Mutating a nanobody against an actinomycete carrier domain

The target is a carrier domain-containing protein from Actinomycetes, possibly represented here by a single domain.

Target sequence: MENTELAERLRAVFTDVMGTPPVNGLKTMPEDTENWDSLAQVRLFTAVERDFGLVLPKQLMLIGPDLGAFATAMDSAQ

Starting nanobody, numbered sequentially along the chain: EVQLVESGGGLVQAGGSLRLSCVASGISISSSYLAWYRQPPGNERDWVATIWIGLTLSADSVKGRFTVSRDNAKNTLYLQMNSLEPEDTATYYCWDMDNKIWGQGTLVTVSS

Predicted complex (target, then binder):
């Protein structure tokens, strides 16, 4: 993802939901993040839809491999 | 205590098929967020596929060749691997997101 503004907004939403910032930027993975569990992913998904004014495909409830893949999928869903 | 035990690995010729199993205890497969990862010899662990509730997602490198599924009665996660290539050679692990638990891994070797 090349959009610095999108990345910064996503970082803020992630931090609000998880209680910690992404430890490896867009390469941050659930196995690197203790608080990033299935419930937190639902919360992240919902918060992103609300903050960005989007309706995201349900498949984005799944993460693979990292936050960057999620961001790319968000950008494509606009 | 949560445990994941992989099995089904082995030696297979390129173009062949193999089905891996991950038997779970201490959790219910039906409601768990589960994934398959693989670690090629001398390389980092790579994400392969994820299943949660009625949803699945696969890495582009295995899309159309690998299918993740589960059998709730056996509390077992499966990875069906078709059209295997030498670059699929790796130790395959299952992973549970909520407990952050890895299995011990099962080795798959694909020969040309």

All structures and outcomes below are computed, so each verdict reflects a model of the complex and none rests on a measurement.

The first variant combines M97N and D98P in the binder's CDR3 and is predicted to be strongly deleterious relative to the starting design. In that design, M97 lies against target P30, W36, D37 and S38, while D98 hydrogen-bonds to target S38, including its backbone. The variant has no reliable placement on the target. Asparagine is shorter and more polar than methionine, and proline removes a carboxylate while constraining the loop, so either could be responsible. The starting design remains the running best.

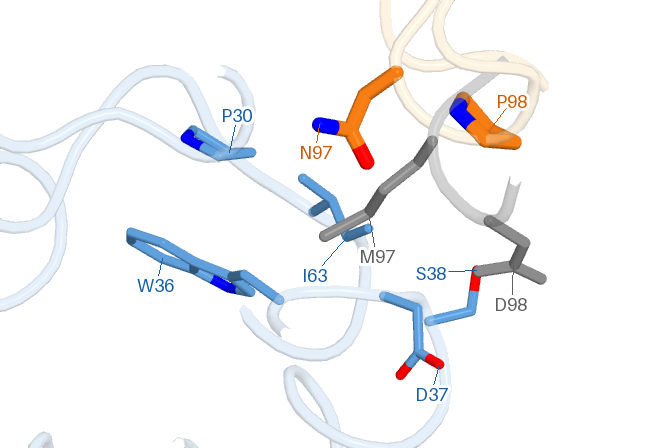
M97N and D98P beside target P30, W36, D37 and S38, with old side chains in gray, new ones in orange and target residues in blue. These views use one predicted model apiece and draw its polar contacts as dashes; a bond that most other predictions lack is treated as absent in the text.

Y33F in CDR1, T50L in CDR2 and K100H in CDR3 are together predicted to be strongly deleterious. Binder Y33 originally touches target S38 and L62 and hydrogen-bonds to the backbone of I63, and binder T50 also touches L62. Binder K100 contacts target E34 and bonds to the backbone of P30, T33 and W36, which the shorter histidine may be unable to reach. With no dependable model of the complex, the three effects cannot be separated.

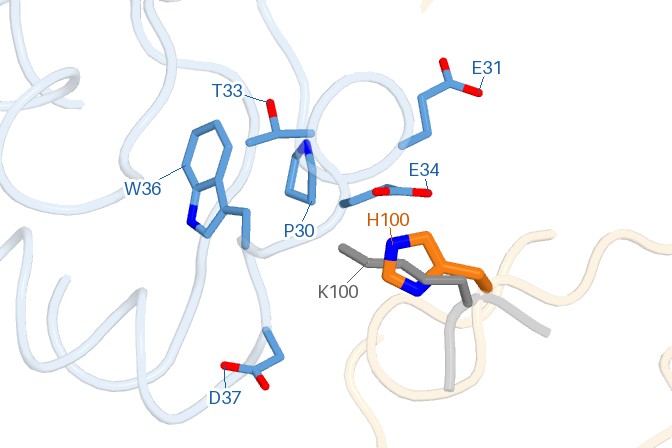
K100H with target P30, T33, E34 and W36.

M97Q alone is predicted to be strongly deleterious. Glutamine keeps the contacts with target P30 and D37 but loses W36 and S38. Elsewhere, binder Y33 loses its backbone hydrogen bond and L55 leaves target M61, while binder Y37 and L57 gain contacts with target P65 and I63, respectively. Since glutamine is about as long as methionine, the result suggests that this site prefers a nonpolar side chain.

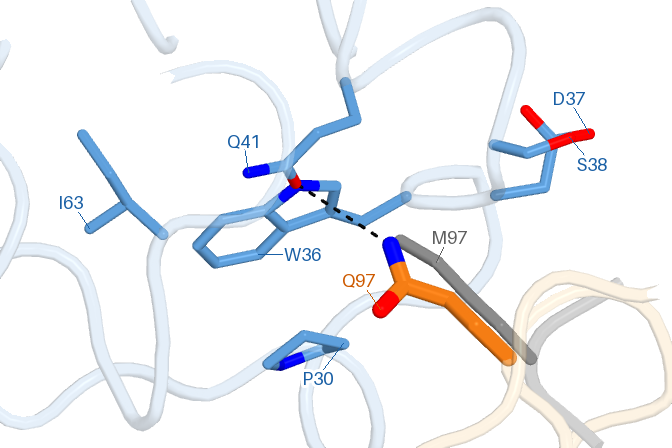
M97Q with target P30, W36, D37 and S38.

The pairing of Y33W with T56L in CDR2 is predicted to be deleterious. Tryptophan retains target S38 and L62 and reaches Q41, but gives up the hydrogen bond to I63. Binder position 56, which only grazed target L62, now forms a backbone hydrogen bond to Q59. The new contacts bring no net benefit, and they do not reveal which mutation is costly.

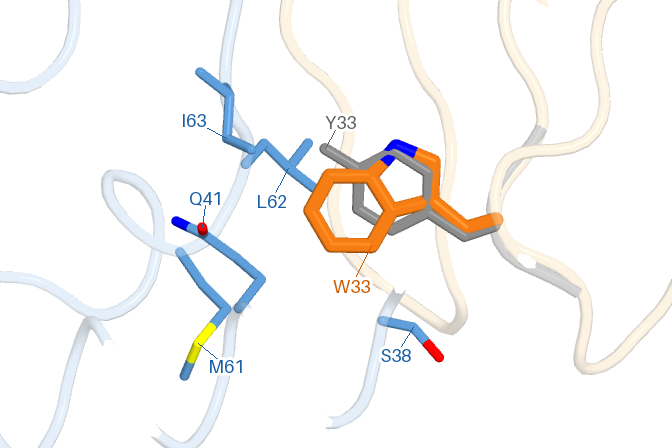
Y33W with target S38, Q41, L62 and I63.

For W52L in CDR2, the predicted effect is strongly deleterious. The original tryptophan spans target S38, V42, M61 and L62, a largely nonpolar patch of helical residues, and the leucine variant finds no convincing binding mode. Hydrophobicity alone therefore seems insufficient, perhaps because leucine lacks the broad face of an aromatic ring.

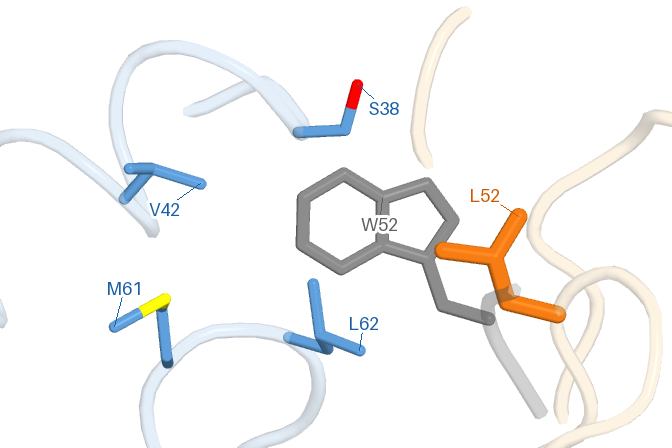
W52L with target S38, V42, M61 and L62.

A variant carrying L57N, D98S and K100R is predicted to be strongly deleterious. It puts a polar amide where CDR2 residue L57 met target L62 and alters two hydrogen-bonding residues of CDR3. Arginine preserves the charge of lysine, though its flat guanidinium group may fit the target backbone differently. The complex is too uncertain to test that idea.

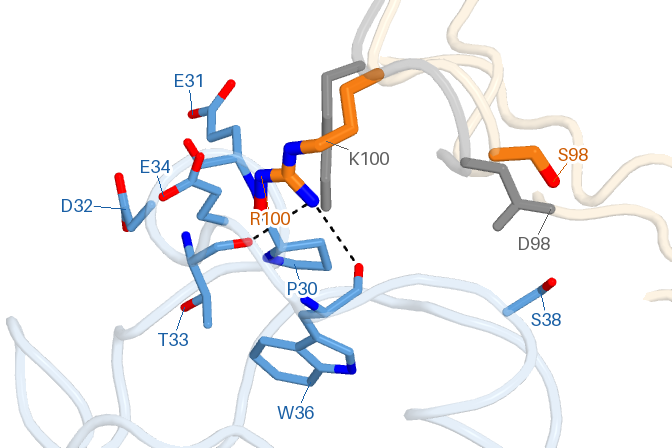
K100R and D98S with target P30, T33, E34, W36 and S38.

Combining Y33F, T50I and W52Y is predicted to be strongly deleterious. All three original residues touch target L62, so the mutations reshape much of the surface around that side chain, removing two hydroxyl groups and introducing another. No trustworthy pose results, and no single mutation can be blamed.

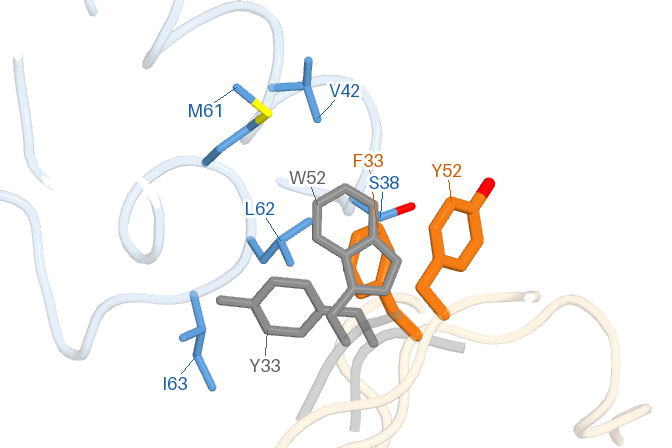
Y33F and W52Y with target S38, V42, M61, L62 and I63.

L55F, L57D and M97R together give a variant predicted to be strongly deleterious. In the running best, CDR2 residue L55 rests on target K58, M61 and L62. The variant enlarges it and introduces charges at two other hydrophobic contact positions. Burying those charges would plausibly be expensive, even with target D37 near the arginine, but the model cannot settle on an arrangement.

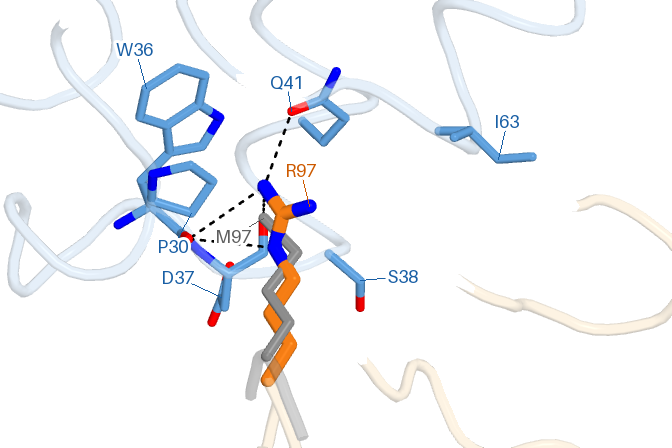
M97R with target P30, W36, D37 and S38.

Y33V with T50L is predicted to be strongly deleterious. Valine keeps only target L62, losing S38 and the hydrogen bond to I63, whereas the new leucine extends beyond L62 to Q59 and I63. Binder W47 trades target G64 and P65 for Q59 and I63, binder Y37 gains I63, and binder W52 loses S38. Shrinking one side chain while enlarging another appears to shift the nanobody into a less favorable position.

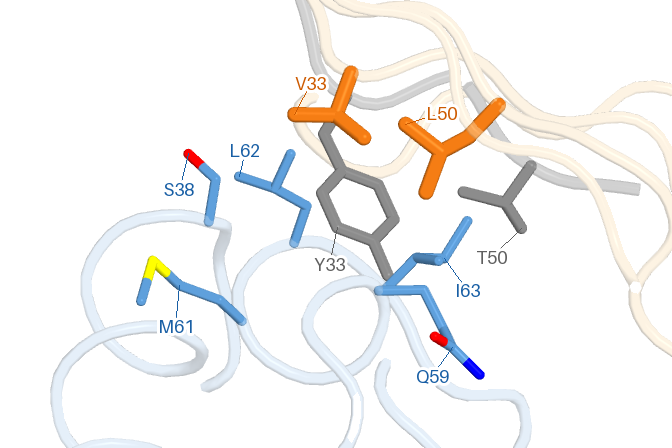
Y33V and T50L with target S38, Q59, L62 and I63.

The single mutation D98A is predicted to be strongly deleterious. Binder D98 sits close to target D37, so removing its negative charge might seem helpful. However, alanine also lacks the side-chain oxygens that can bond to target S38, and the variant no longer docks convincingly. Those hydrogen bonds probably outweigh any repulsion.

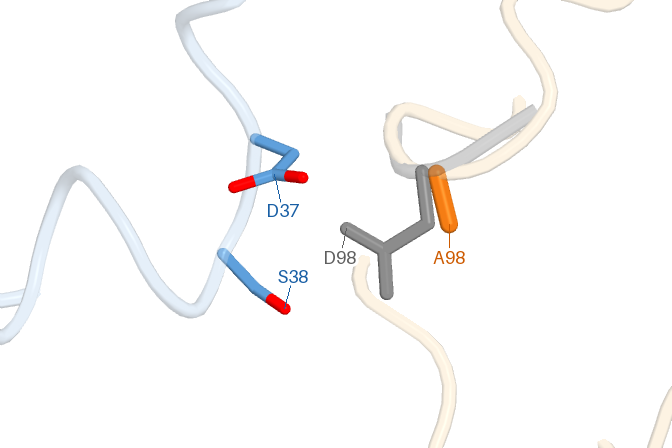
D98A laid onto the earlier design's pose, beside target D37 and S38.

When Y33R accompanies M97L, the variant is predicted to be strongly deleterious and lacks a well-defined pose. Leucine keeps binder position 97 nonpolar, whereas arginine replaces a ring next to target L62 with a flexible, charged chain. Arginine is chemically the more drastic change, although this pair does not isolate it.

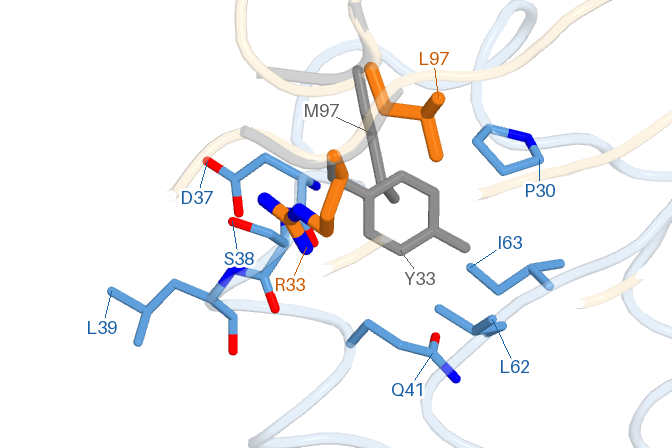
M97L and Y33R laid onto the earlier design's pose, with target P30, D37, S38, L62 and I63.

W52D is predicted to be strongly deleterious, again leaving the complex unresolved. A short, charged aspartate is poorly suited to covering target V42, M61 and L62. Together with W52L, this points to a need for a large nonpolar surface at this binder position.

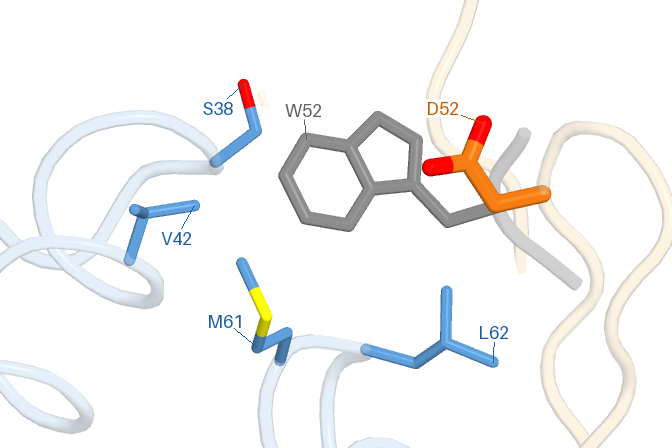
W52D with target S38, V42, M61 and L62.

On its own, K100S is predicted to be strongly deleterious, and no credible pose emerges. Lysine offers a long chain ending in a positive hydrogen-bond donor, well matched to backbone carbonyls such as those of target P30, T33 and W36 in this acidic stretch. Serine presumably lacks both the reach and the charge.

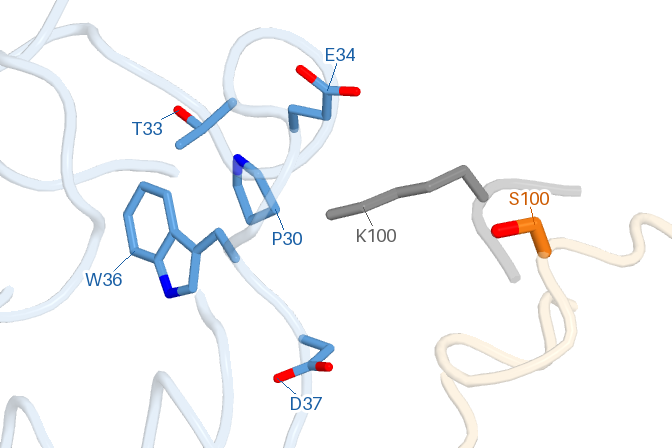
K100S with target P30, T33, E34 and W36.

I29V in CDR1 is predicted to be beneficial. Neither isoleucine nor valine makes a persistent contact with the target, so the contacts do not explain the gain, although an indirect effect on loop shape is possible. This variant becomes the running best, and V29 is carried forward.

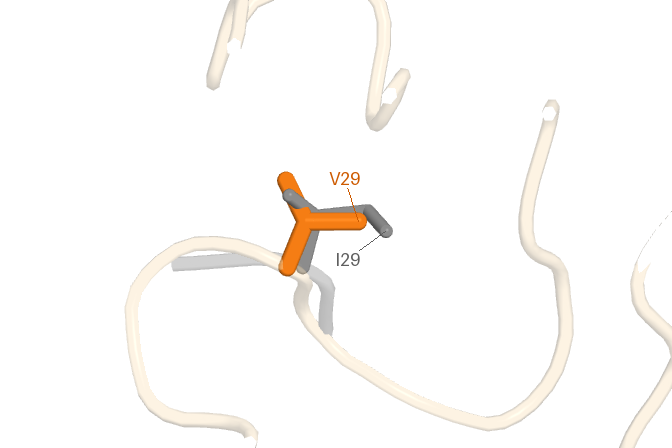
I29V, with no target residue near enough to be drawn.

On this background, Y33G, T50A and L55G are jointly predicted to be strongly deleterious. Each trims a side chain that touches target L62, and the glycines may also loosen the loops. The lack of a reliable pose is consistent with stripping away much of the cover over that leucine.

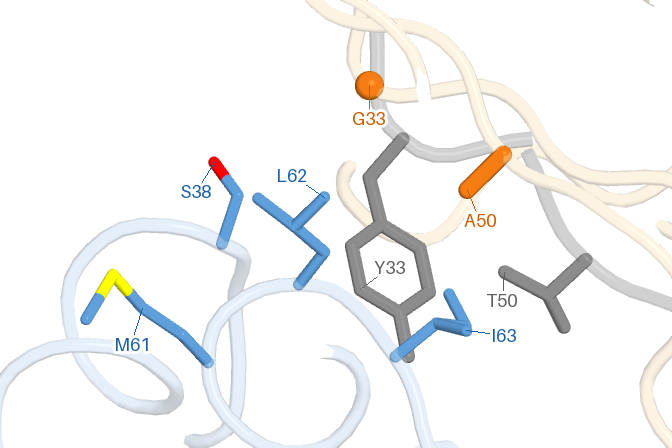
Y33G and T50A with target S38, M61, L62 and I63.

The combination of Y33F, L57A and M97L is predicted to be beneficial. Phenylalanine keeps target L62 while losing S38 and the bond to I63, and alanine still touches L62. Leucine holds target P30, D37 and S38 but not W36. Binder T50 gains a hydrogen bond to the backbone of target L62, and binder W47 gains I63. Binder Y37 exchanges its hydrogen bond and packing with target E31 for contact with P65, and binder L55 leaves target M61.

The interface seems to settle slightly differently, and the credit belongs to the set. Y33F and M97L both appeared in deleterious variants, which shows how little a failed combination says about its members. All three mutations join V29 in the running best.

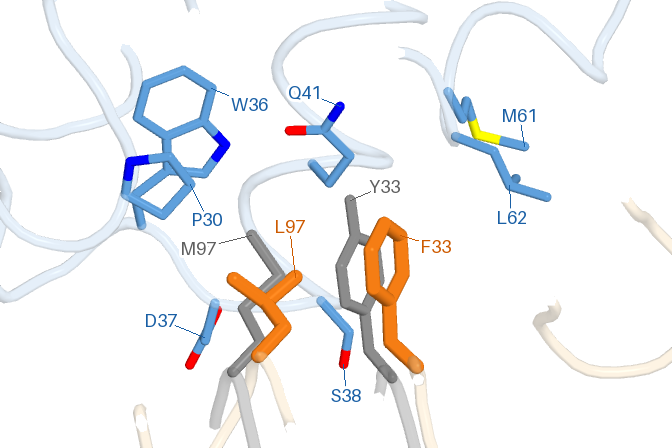
M97L and Y33F with target P30, W36, D37, S38 and L62.

W52F together with I53Q in CDR2 is predicted to be beneficial. Phenylalanine retains target S38, V42 and L62, losing only M61, while binder position 53 has no lasting target contact before or after. Framework residue W102 gains a hydrogen bond to target E31. Unlike leucine or aspartate, phenylalanine preserves an aromatic face, which may be what the patch requires, though its contribution cannot be separated from that of I53Q. Both mutations enter the running best.

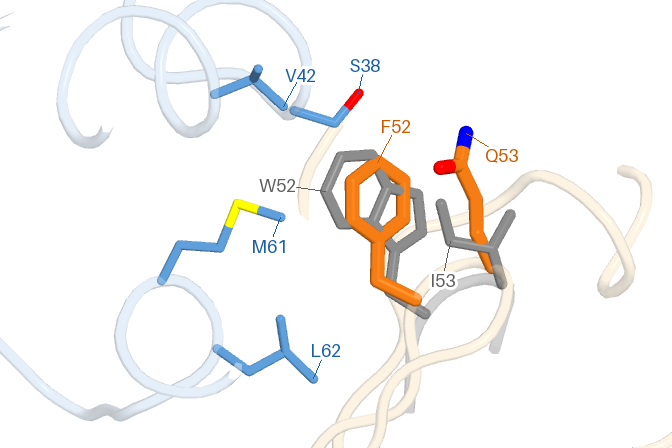
W52F and I53Q with target S38, V42, M61 and L62.

L55V with K100F is predicted to be strongly deleterious. In the running best, binder L55 touches target K58 and L62, while K100 lies against target P30 and E31 and bonds to the backbone of E34 and W36. Valine shortens the first side chain, and phenylalanine cannot supply the lysine's hydrogen bonds. The variant cannot be placed with confidence, in line with K100S, although L55V may contribute.

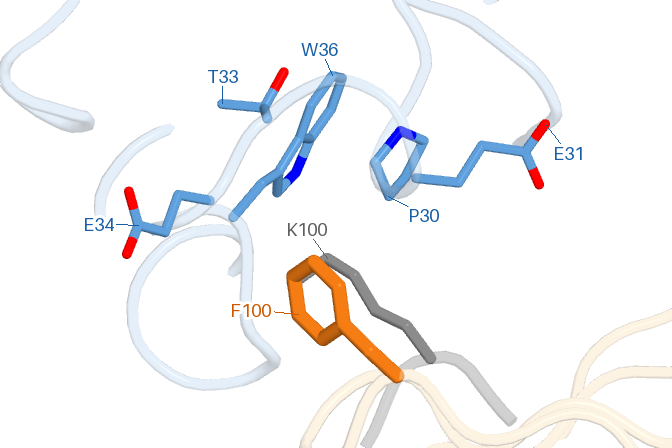
K100F with target P30, E31, E34 and W36.

The best design overall therefore carries I29V, Y33F, W52F, I53Q, L57A and M97L. It is predicted to be a large improvement on the start, with a confidently modelled interface.

Final sequence: EVQLVESGGGLVQAGGSLRLSCVASGISVSSSFLAWYRQPPGNERDWVATIFQGLTASADSVKGRFTVSRDNAKNTLYLQMNSLEPEDTATYYCWDLDNKIWGQGTLVTVSS

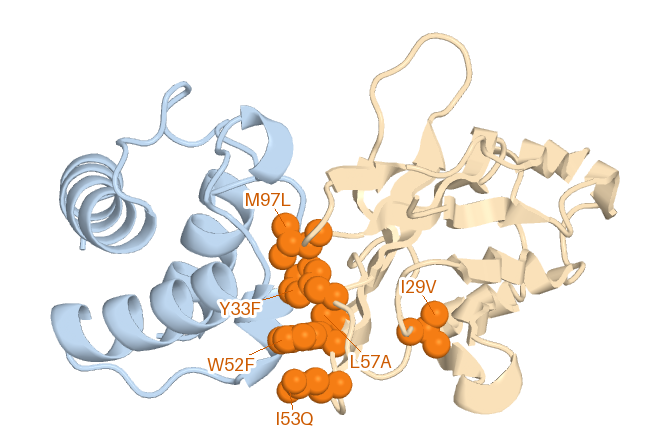
The final complex, with the target in pale blue, the binder in pale orange and the side chains that differ from the start as orange spheres.

The predictions favor a binder that surrounds target L62 with mostly nonpolar side chains. Binder positions 33 and 52 carry this patch with aromatic rings, phenylalanine in the best design, both also touching target S38 and F52 reaching V42. Binder T50 adds a backbone hydrogen bond, L55 adds packing, and alanine suffices at position 57. Framework residues Y37 and W47 cover the target's I63 to P65 loop, while binder W95 and W102 meet target P30 and E31, though none of these four was varied.

In CDR3, the predictions favor leucine or methionine at position 97 against target P30, D37 and S38, aspartate at 98 to bond with target S38, and lysine at 100 to reach the backbone around target E34 and W36. Single mutations argue against losing the ring at binder position 52, making 97 polar, or shortening D98 or K100. Less directly, the combined variants argue against enlarging T50, placing charge next to target L62, or stripping away the side chains that surround it.